# Shaping a helical minibinder against a sugar phosphate isomerase

The target is a sugar phosphate isomerase from Actinomycetes, or possibly one domain of it.

Target sequence: MIPTIRPHLTGDGVNWLDAAIDKIHADAGTIFAIFPAAGRRCGRGPLDDGWTVDQVVRVALLLELPLDGEPLGTLLFDLYAHGDAGERLAVLASLAAFDDAGRLGDAGLPIVRDALRTSDTRLISAAMGRYGAARLPADAYRQAVLKCVFTGVPLAAVAGLDTRADRELARMMADFAKEREAAGRVVPPDIWPILTSHPDLLAGLSSDPKGAS

Starting binder, 75 residues: MSKEELIERIEEILAEDREILDAMAEAGDKDEEVFDFIEELLIAFLELLHENGVDSARVKRMIYSIGRQINRQSE

Predicted starting complex, target first:
Amino acid sequence: MIPTIRPHLTGDGVNWLDAAIDKIHADAGTIFAIFPAAGRRCGRGPLDDGWTVDQVVRVALLLELPLDGEPLGTLLFDLYAHGDAGERLAVLASLAAFDDAGRLGDAGLPIVRDALRTSDTRLISAAMGRYGAARLPADAYRQAVLKCVFTGVPLAAVAGLDTRADRELARMMADFAKEREAAGRVVPPDIWPILTSHPDLLAGLSSDPKGAS
Amino acid sequence: MSKEELIERIEEILAEDREILDAMAEAGDKDEEVFDFIEELLIAFLELLHENGVDSARVKRMIYSIGRQINRQSE
């Protein structure tokens, strides 16, 4: 849930944000000069649910872009691909809101796929939010979930598992677990809820969640 | 001058003028009024380019990079 931002800003922060939105409405390209300034202009302090002021401001600026569909996706990709970590995270965080508004469709998938190719677990986690969970094809979704397990992104942070965790994903998880055990390594506990729906796939595994707590 | 020639000239100036980019970043770190002025200049420049039908992903990327430099964490 994206927090309401204006009550958390100074008067100067609100004035800057309102002026910035007016410029973006008049010319979408001005966002390339505006977007980096959110933290300095509006603050960087924490908000509820792991959000920061600058993240929410950046999402608010993005949502004001007067674009839809492929032109929107192209501009978002340019901000993401050439942004720093905070800018990349804000673009990823905006994708679900755009999609809820019917403004994006599949046009954000290049951003999700790029984030999933990184080694940055914050980007990987953000890529597997509601938008990625809704839009990734089945094979890509399964591979992305396995990447989360491999890189240490908690599956609690991965959207869509309740509806998209299927038997093929469970088989992939079981294979991963067997390889870890054969190498004498700890099996991440996140895999067990997926496997308990497919008890035949637990065969040959020592670290059964029924036997642990 | 053609739009393509203008884009190339802008790219050359931005790429060659590292001392100006570093000075803008340093000035923004030290003085909020200088930072505000530089930000407004970058916005106005993007508006001017748009009004003249100039669209360059590379110029936009360079302006974005300048903006990040002047706004980087100095807290």
């Amino acid at each position: 849930m994206i927090p309401t931002i204006r009550p958390h800003l100074t008067g100067d922060g609100v004035n800057w944000l309102d002026a910035a939105i007016d410029k973006i409405h008049a010319d979408a390209g001005t966002i390339f000069a505006i977007f980096p300034a959110a933290g300095r202009r509006c603050g960087r302090g924490p908000l509820d649910d792991g959000w920061t002021v600058d993240q929410v401001v950046r999402v608010a600026l993005l949502l004001e872009l007067p674009l839809d569909g492929e032109p929107l996706g192209t501009l978002l990709f340019d901000l993401y691909a050439h942004g720093d970590a905070g800018e990349r995270l804000a673009v990823l965080a905006s994708l679900a809101a755009f999609d809820d508004a019917g403004r994006l469709g599949d046009a954000g998938l290049p951003i999700v796929r790029d984030a999933l190719r990184t080694s940055d677990t914050r980007l990987i986690s953000a890529a597997m939010g509601r938008y990625g969970a809704a839009r990734l094809p089945a094979d890509a979704y399964r591979q992305a979930v396995l990447k989360c397990v491999f890189t240490g992104v908690p599956l609690a942070a991965v959207a869509g598992l309740d509806t998209r965790a299927d038997r093929e994903l469970a088989r992939m998880m079981a294979d991963f677990a067997k390889e870890r055990e054969a190498a004498g390594r700890v099996v991440p506990p996140d895999i067990w809820p997926i496997l308990t729906s497919h008890p035949d796939l637990l065969a040959g595994l020592s670290s059964d969640p029924k036997g642990a707590s | 001058m053609s739009k393509e020639e203008l884009i190339e000239r802008i790219e050359e100036i931005l790429a060659e003028d590292r001392e100006i980019l570093d000075a803008m970043a340093e000035a923004g770190d030290k003085d909020e009024e200088v930072f505000d002025f530089i930000e407004e200049l970058l916005i106005a420049f993007l508006e001017l380019l748009h009004e003249n039908g100039v669209d360059s992903a590379r110029v936009k990327r360079m302006i974005y990079s300048i903006g990040r430099q002047i706004n980087r964490q100095s807290e």

The site is mostly helical. A largely nonpolar patch around target Phe32, Ala33 and Pro36 is bordered by Lys23, Asp27, Arg40, Arg41 and Arg44, while a second stretch runs from Asp78 to Glu87. The binder faces it with helices 2 and 3.

All structures and effects described here come from computation, and none was measured in an experiment. Each variant is compared with the parent sequence, meaning the best design up to that point.

## Where helices 2 and 3 meet the target

Problem: What does K60Y do on binder helix 3?

Solution: It is predicted to destabilize the complex severely and is dropped. Lys60 packs against target Phe32. Tyrosine could plausibly do likewise, but the variant has no reliable docked position, so contacts cannot explain the loss.

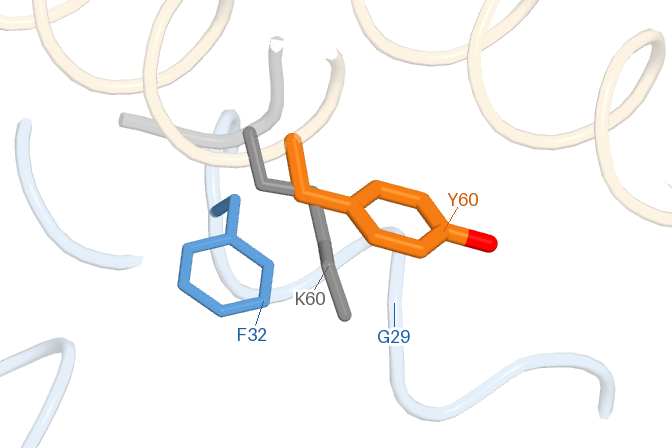
K60Y beside target Gly29 and Phe32, with the old side chain gray, the new one orange and target residues blue. The close-ups each come from a single predicted structure, whose polar contacts are dashed; the discussion ignores those that don't recur across predictions.

Problem: How does the binder respond to E40Q on helix 2?

Solution: Predicted binding is far weaker, and Glu40 stays. Its carboxylate forms a salt bridge with target Lys23. Glutamine is similar in size but neutral, and the model no longer settles on a placement, suggesting that the charge matters.

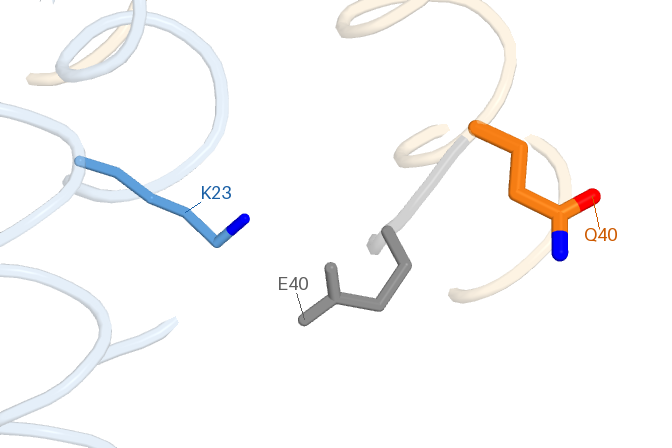
E40Q near target Lys23, with the variant laid onto the earlier design's pose.

Problem: What follows from Y64F, which removes a hydroxyl from helix 3?

Solution: The calculation strongly disfavors it, so Tyr64 remains. Tyrosine nestles among target Phe32, Phe35, Pro36, Leu79, His82 and Gly83, and hydrogen-bonds to Glu87 and the Leu79 backbone. Phenylalanine yields no dependable complex, probably because the hydroxyl anchors the ring.

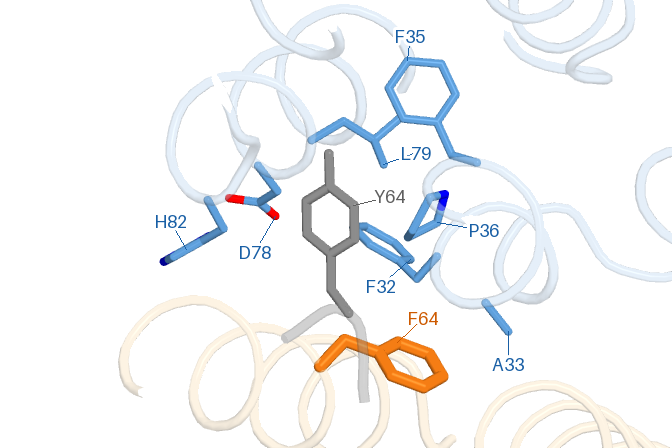
Y64F among target Phe32, Phe35, Pro36, Leu79 and His82.

Problem: What if K60V, Y64F and R72A are made together?

Solution: The trio is predicted to diminish binding sharply and is discarded. Lys60 lies against target Phe32, Arg72 has no lasting partner, and the variant's docking is uncertain. The missing Tyr64 hydroxyl could account for this alone, so the other replacements cannot be judged.

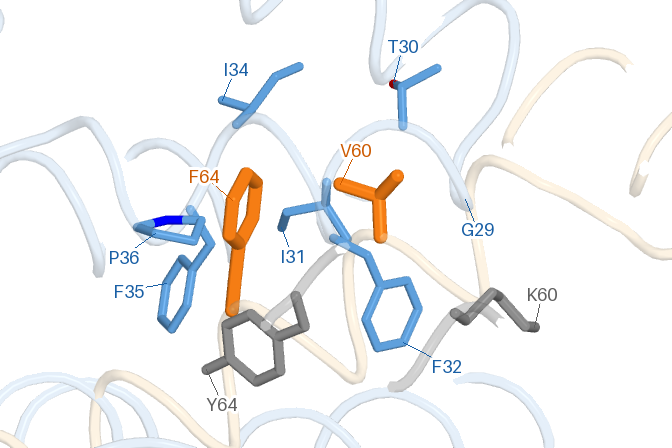
Y64F and K60V near target Phe32, Phe35 and Pro36, with the variant laid onto the earlier design's pose.

Problem: How does an aromatic ring fare on helix 2, with E40Y?

Solution: It is heavily disfavored by the calculation and set aside. No trustworthy pose emerges. Tyrosine, like glutamine, cannot form the salt bridge to target Lys23, so lost charge is the simplest reading of both variants.

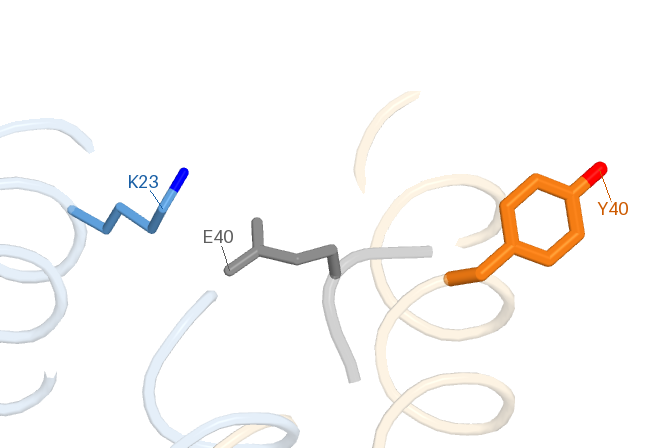
E40Y near target Lys23, with the variant laid onto the earlier design's pose.

Problem: What is the joint effect of F35E, E47T and I63L?

Solution: Predicted binding is much weaker, leaving the parent sequence unchanged. Binder Phe35, Glu47 and Ile63 rest on target Arg40, Thr30 and Ala33, respectively. With all three altered and no credible placement, the cause cannot be singled out.

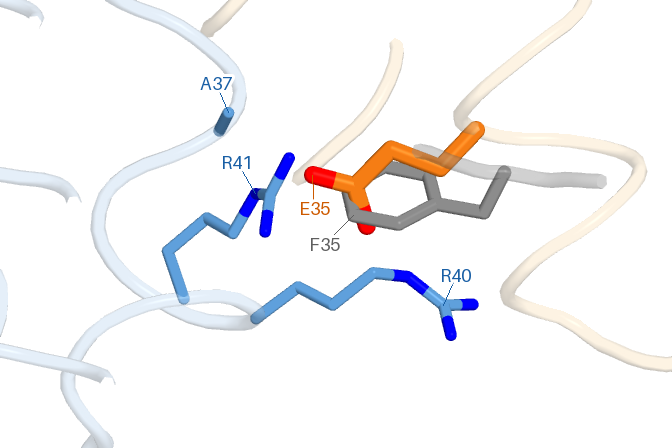
F35E near target Ala37, Arg40 and Arg41, with the variant laid onto the earlier design's pose.

## The surface around target Thr30 and Phe32

Problem: What happens when L46A shortens a side chain on helix 2?

Solution: It is predicted to stabilize the complex, and Ala46 enters the parent sequence. Leucine packs on target Thr30, Phe32 and Ala33, whereas alanine only grazes Asp27 and Thr30. However, binder Leu42 now reaches target Ala33, and binder Ile63 reaches Phe32. Removing bulk may let these neighbors sit closer.

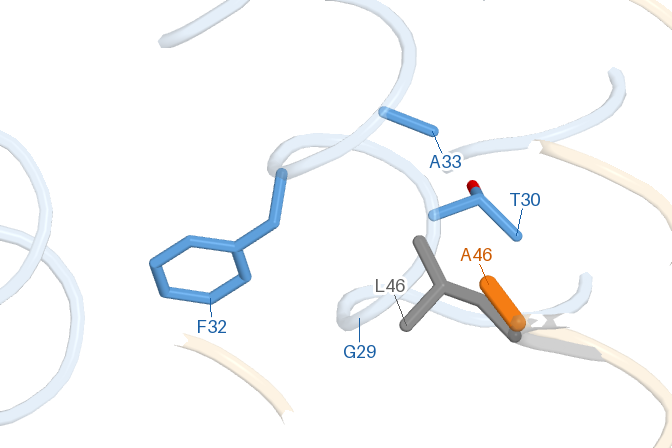
L46A facing target Gly29, Thr30, Phe32 and Ala33.

Problem: How do H50K, A57P and K60Y perform in combination?

Solution: They are predicted to boost binding, and all are carried forward. Lys50 forms a salt bridge with target Asp27, where histidine simply packed. Tyr60 covers target Gly29 as well as Phe32, while Pro57, like alanine, just brushes Asp78. Binder Ala46 also settles onto target Thr30.

The credit cannot be divided. Still, K60Y was disfavored in the starting design, so its effect probably depends on the surrounding sequence.

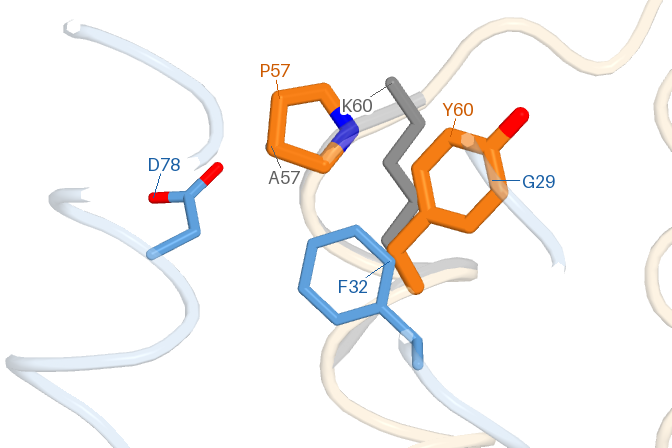
K60Y and A57P near target Gly29, Phe32 and Asp78.

Problem: What comes of I63L, a swap between isomers on helix 3?

Solution: Predicted binding is weaker, so Ile63 is retained. Isoleucine packs on target Phe32 and Ala33, but leucine scarcely reaches Phe32, and a new contact between binder Glu39 and target Trp16 does not compensate. Branching near the backbone seems to suit this patch.

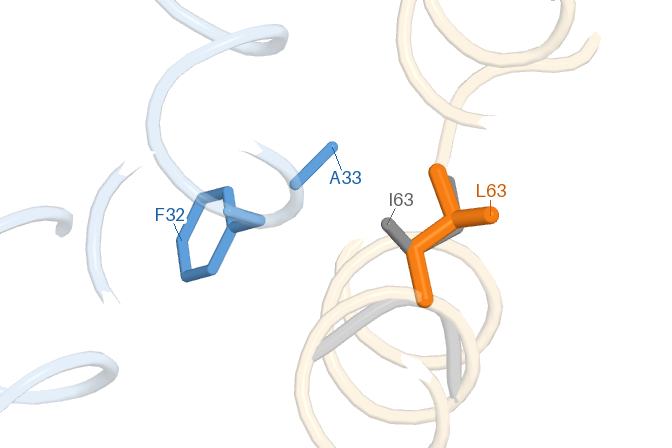
I63L beside target Phe32 and Ala33.

## Around the target's arginines

Problem: What does E33A do near the start of helix 2?

Solution: The calculation favors it by a wide margin, and it joins the parent sequence. Neither side chain steadily touches the target. Nearby, binder Asp36 and Glu39 gain salt bridges to target Arg40, and binder Ile43 shifts from target Thr30 to Ala33. Binder Gly28 loses a backbone hydrogen bond to Arg40, and binder Phe35 leaves Arg41.

The effect appears indirect. Alanine may steady the helix or ease repulsion among its acidic residues.

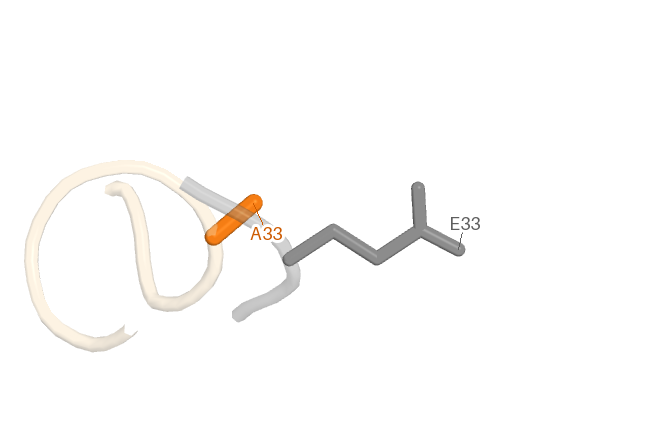
E33A, with no target residue close enough to be drawn.

Problem: What results from N71R, late in helix 3?

Solution: It is predicted to destabilize the complex greatly and is not kept. Asn71 packs on target Pro36 and hydrogen-bonds to Arg44 and the Arg40 backbone. Arginine trades these for salt bridges to target Asp84 and Glu87, but comes close to the positive Arg58. Repulsion and lost hydrogen bonds probably outweigh the new pairs.

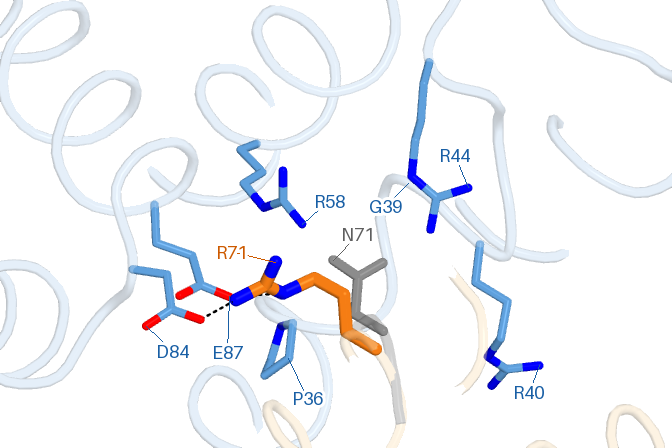
N71R among target Pro36, Arg40, Arg44, Arg58, Asp84 and Glu87.

Problem: How does the binder fare with E39P, R61Y and R68Y?

Solution: Predicted binding falls steeply, and the set is rejected. Glu39 pairs with target Arg40 and Arg41, Arg61 lies on His82, and Arg68 bridges to Asp84 and hydrogen-bonds to the His82 backbone. The variant cannot be placed with confidence. Lost charges or a proline-distorted helix could each be responsible.

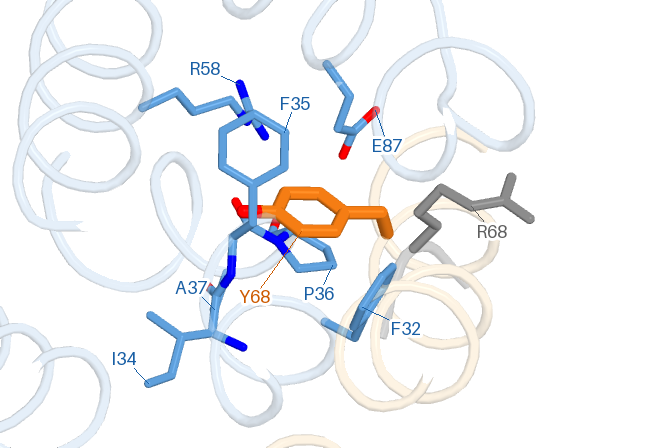
R68Y near target Pro36, Arg58 and Glu87, with the variant laid onto the earlier design's pose.

## The edge by target Lys23 and Asp27

Problem: What do E12A, E47Q and Y60H change together?

Solution: Predicted binding is about the same, and the parent sequence stands. Position 12, on helix 1, has no steady target contact either way. Gln47 gives up glutamate's salt bridge with target Lys23, and His60 keeps Phe32 but loses Gly29. These contacts look dispensable, although opposing effects could cancel.

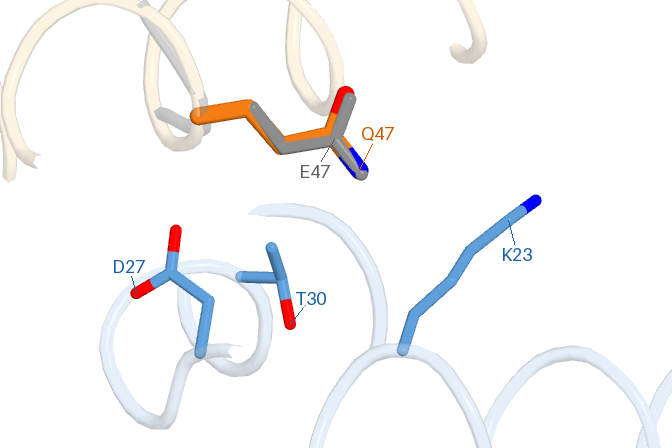
E47Q near target Lys23, Asp27 and Thr30.

Problem: What about E47V alone on helix 2?

Solution: The calculation shows no clear preference, so Glu47 stays. Valine loses the salt bridge to target Lys23 and only skims Asp27 and Thr30, while binder Asn71 slips off target Pro36. This bridge apparently contributes little, perhaps because it is exposed to water.

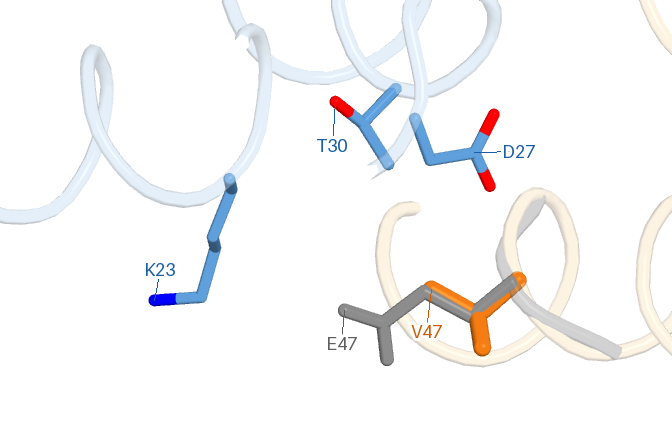
E47V near target Lys23, Asp27 and Thr30.

Problem: What happens when K50H restores the starting residue?

Solution: The complex is predicted to be about equally stable, and Lys50 remains. In the current parent sequence, lysine packs on target Asp27 and hydrogen-bonds to the Ala26 backbone. Histidine keeps only the packing, and binder Asn71 loses contacts with target Pro36 and Arg40. A firm positive charge seems unnecessary at position 50.

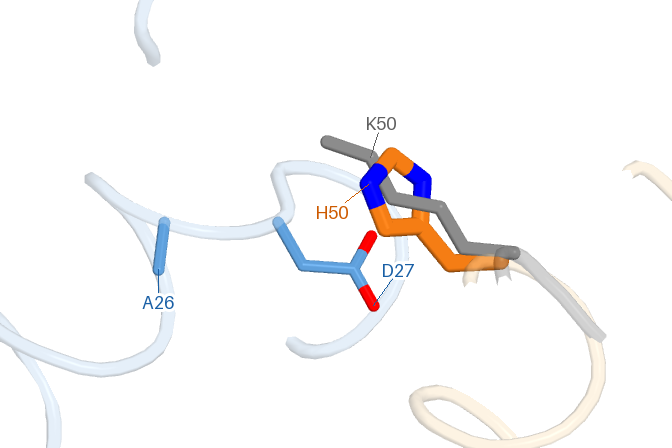
K50H beside target Ala26 and Asp27.

## Helix 3 and the binder's tail

Problem: What is the effect of combining D36N, Y64L and I70M?

Solution: The combination is strongly disfavored by the calculation and abandoned. Asn36 makes hydrogen bonds to target Arg40 and Arg41 in place of salt bridges. Leu64 retains target Phe32, Pro36 and Leu79, but loses tyrosine's other packing and its hydrogen bond. Met70 drops a faint touch on Arg40. The first two replacements are plausible causes, though neither is isolated.

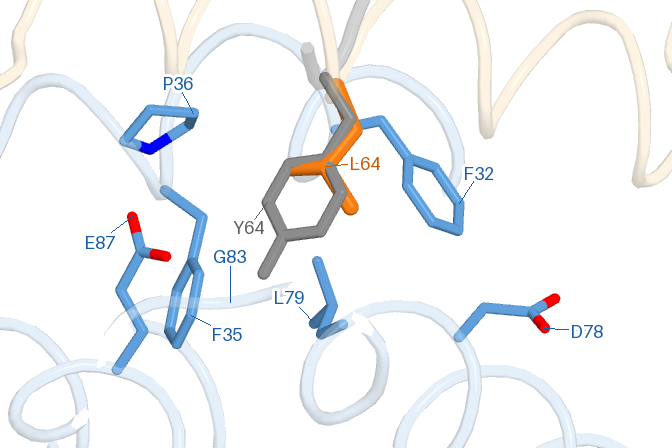
Y64L among target Phe32, Phe35, Pro36, Leu79 and Glu87.

Problem: How does E75N affect the binder's terminal loop?

Solution: It is predicted to diminish binding greatly, so Glu75 is kept. Glutamate packs against target Arg44 and forms a salt bridge with it, whereas the shorter, neutral asparagine finds no steady partner. Binder Gln73 moves onto Arg44, but binder Arg68 loses its bridge to target Asp84. The terminal glutamate may help hold this whole end in place.

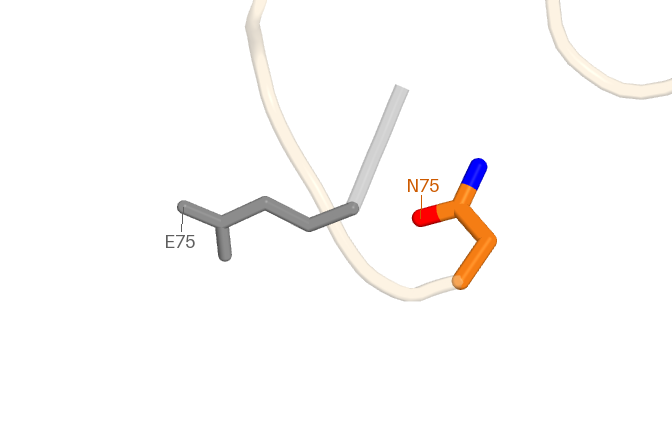
E75N, with the old binder laid onto the new pose and no target residue close enough to be drawn.

Problem: What does a branched side chain do on helix 3, with Y64I?

Solution: Predicted binding is far weaker, and Tyr64 stays. Isoleucine reaches target Phe32, Pro36 and Leu79 but misses Phe35, His82, Gly83 and Glu87, and cannot hydrogen-bond to the Leu79 backbone. Binder Asn71 also loses hydrogen bonds. Together with the phenylalanine and leucine variants, this suggests that the pocket needs tyrosine's reach and hydroxyl.

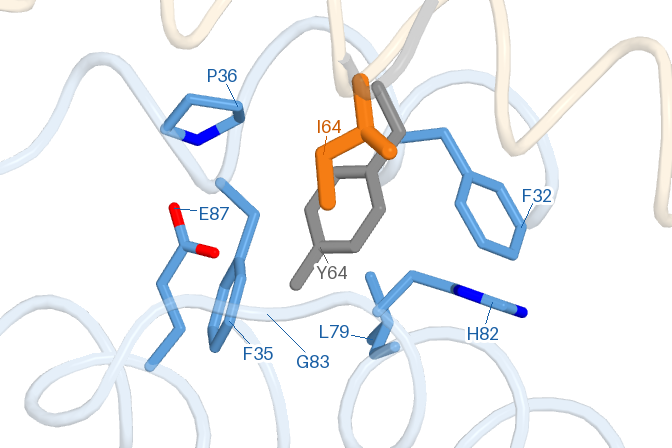
Y64I among target Phe32, Phe35, Pro36, Leu79, His82 and Glu87.

## What the target wants from a binder

The best design carries E33A, L46A, H50K, A57P and K60Y. The calculation favors it greatly over the start and models its interface with confidence.

Final binder: MSKEELIERIEEILAEDREILDAMAEAGDKDEAVFDFIEELLIAFAELLKENGVDSPRVYRMIYSIGRQINRQSE

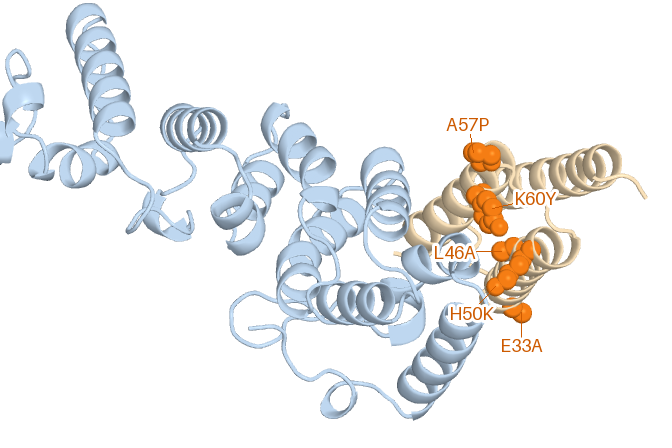
The whole final complex, with the target pale blue, the binder pale orange and side chains that differ from the start as orange spheres.

The predictions favor binder Tyr64 as the central anchor, filling the pocket between target Phe32, Pro36 and His82 and hydrogen-bonding to the Leu79 backbone. Beside it, they prefer isoleucine at binder position 63 and a small alanine at 46, with Leu42 and Ile43 packing on target Ala33.

Around this core, the models pair acidic binder residues with the target's arginines: Glu32, Asp36 and Glu39 with Arg40 or Arg41, and Glu75 with Arg44. Binder Asn71 supplies short hydrogen bonds, and Arg68 meets target Asp84. Glutamate is also preferred at binder position 40, although its bridge to target Lys23 is absent from the final model. Alanine is favored at 33, outside the contact surface, while 47 and 50 appear tolerant and 60 may accept histidine.

The calculations advise against purely hydrophobic residues at binder position 64, neutral replacements at 40 or 75, leucine at 46 or 63, and arginine at 71, where it approaches target Arg58.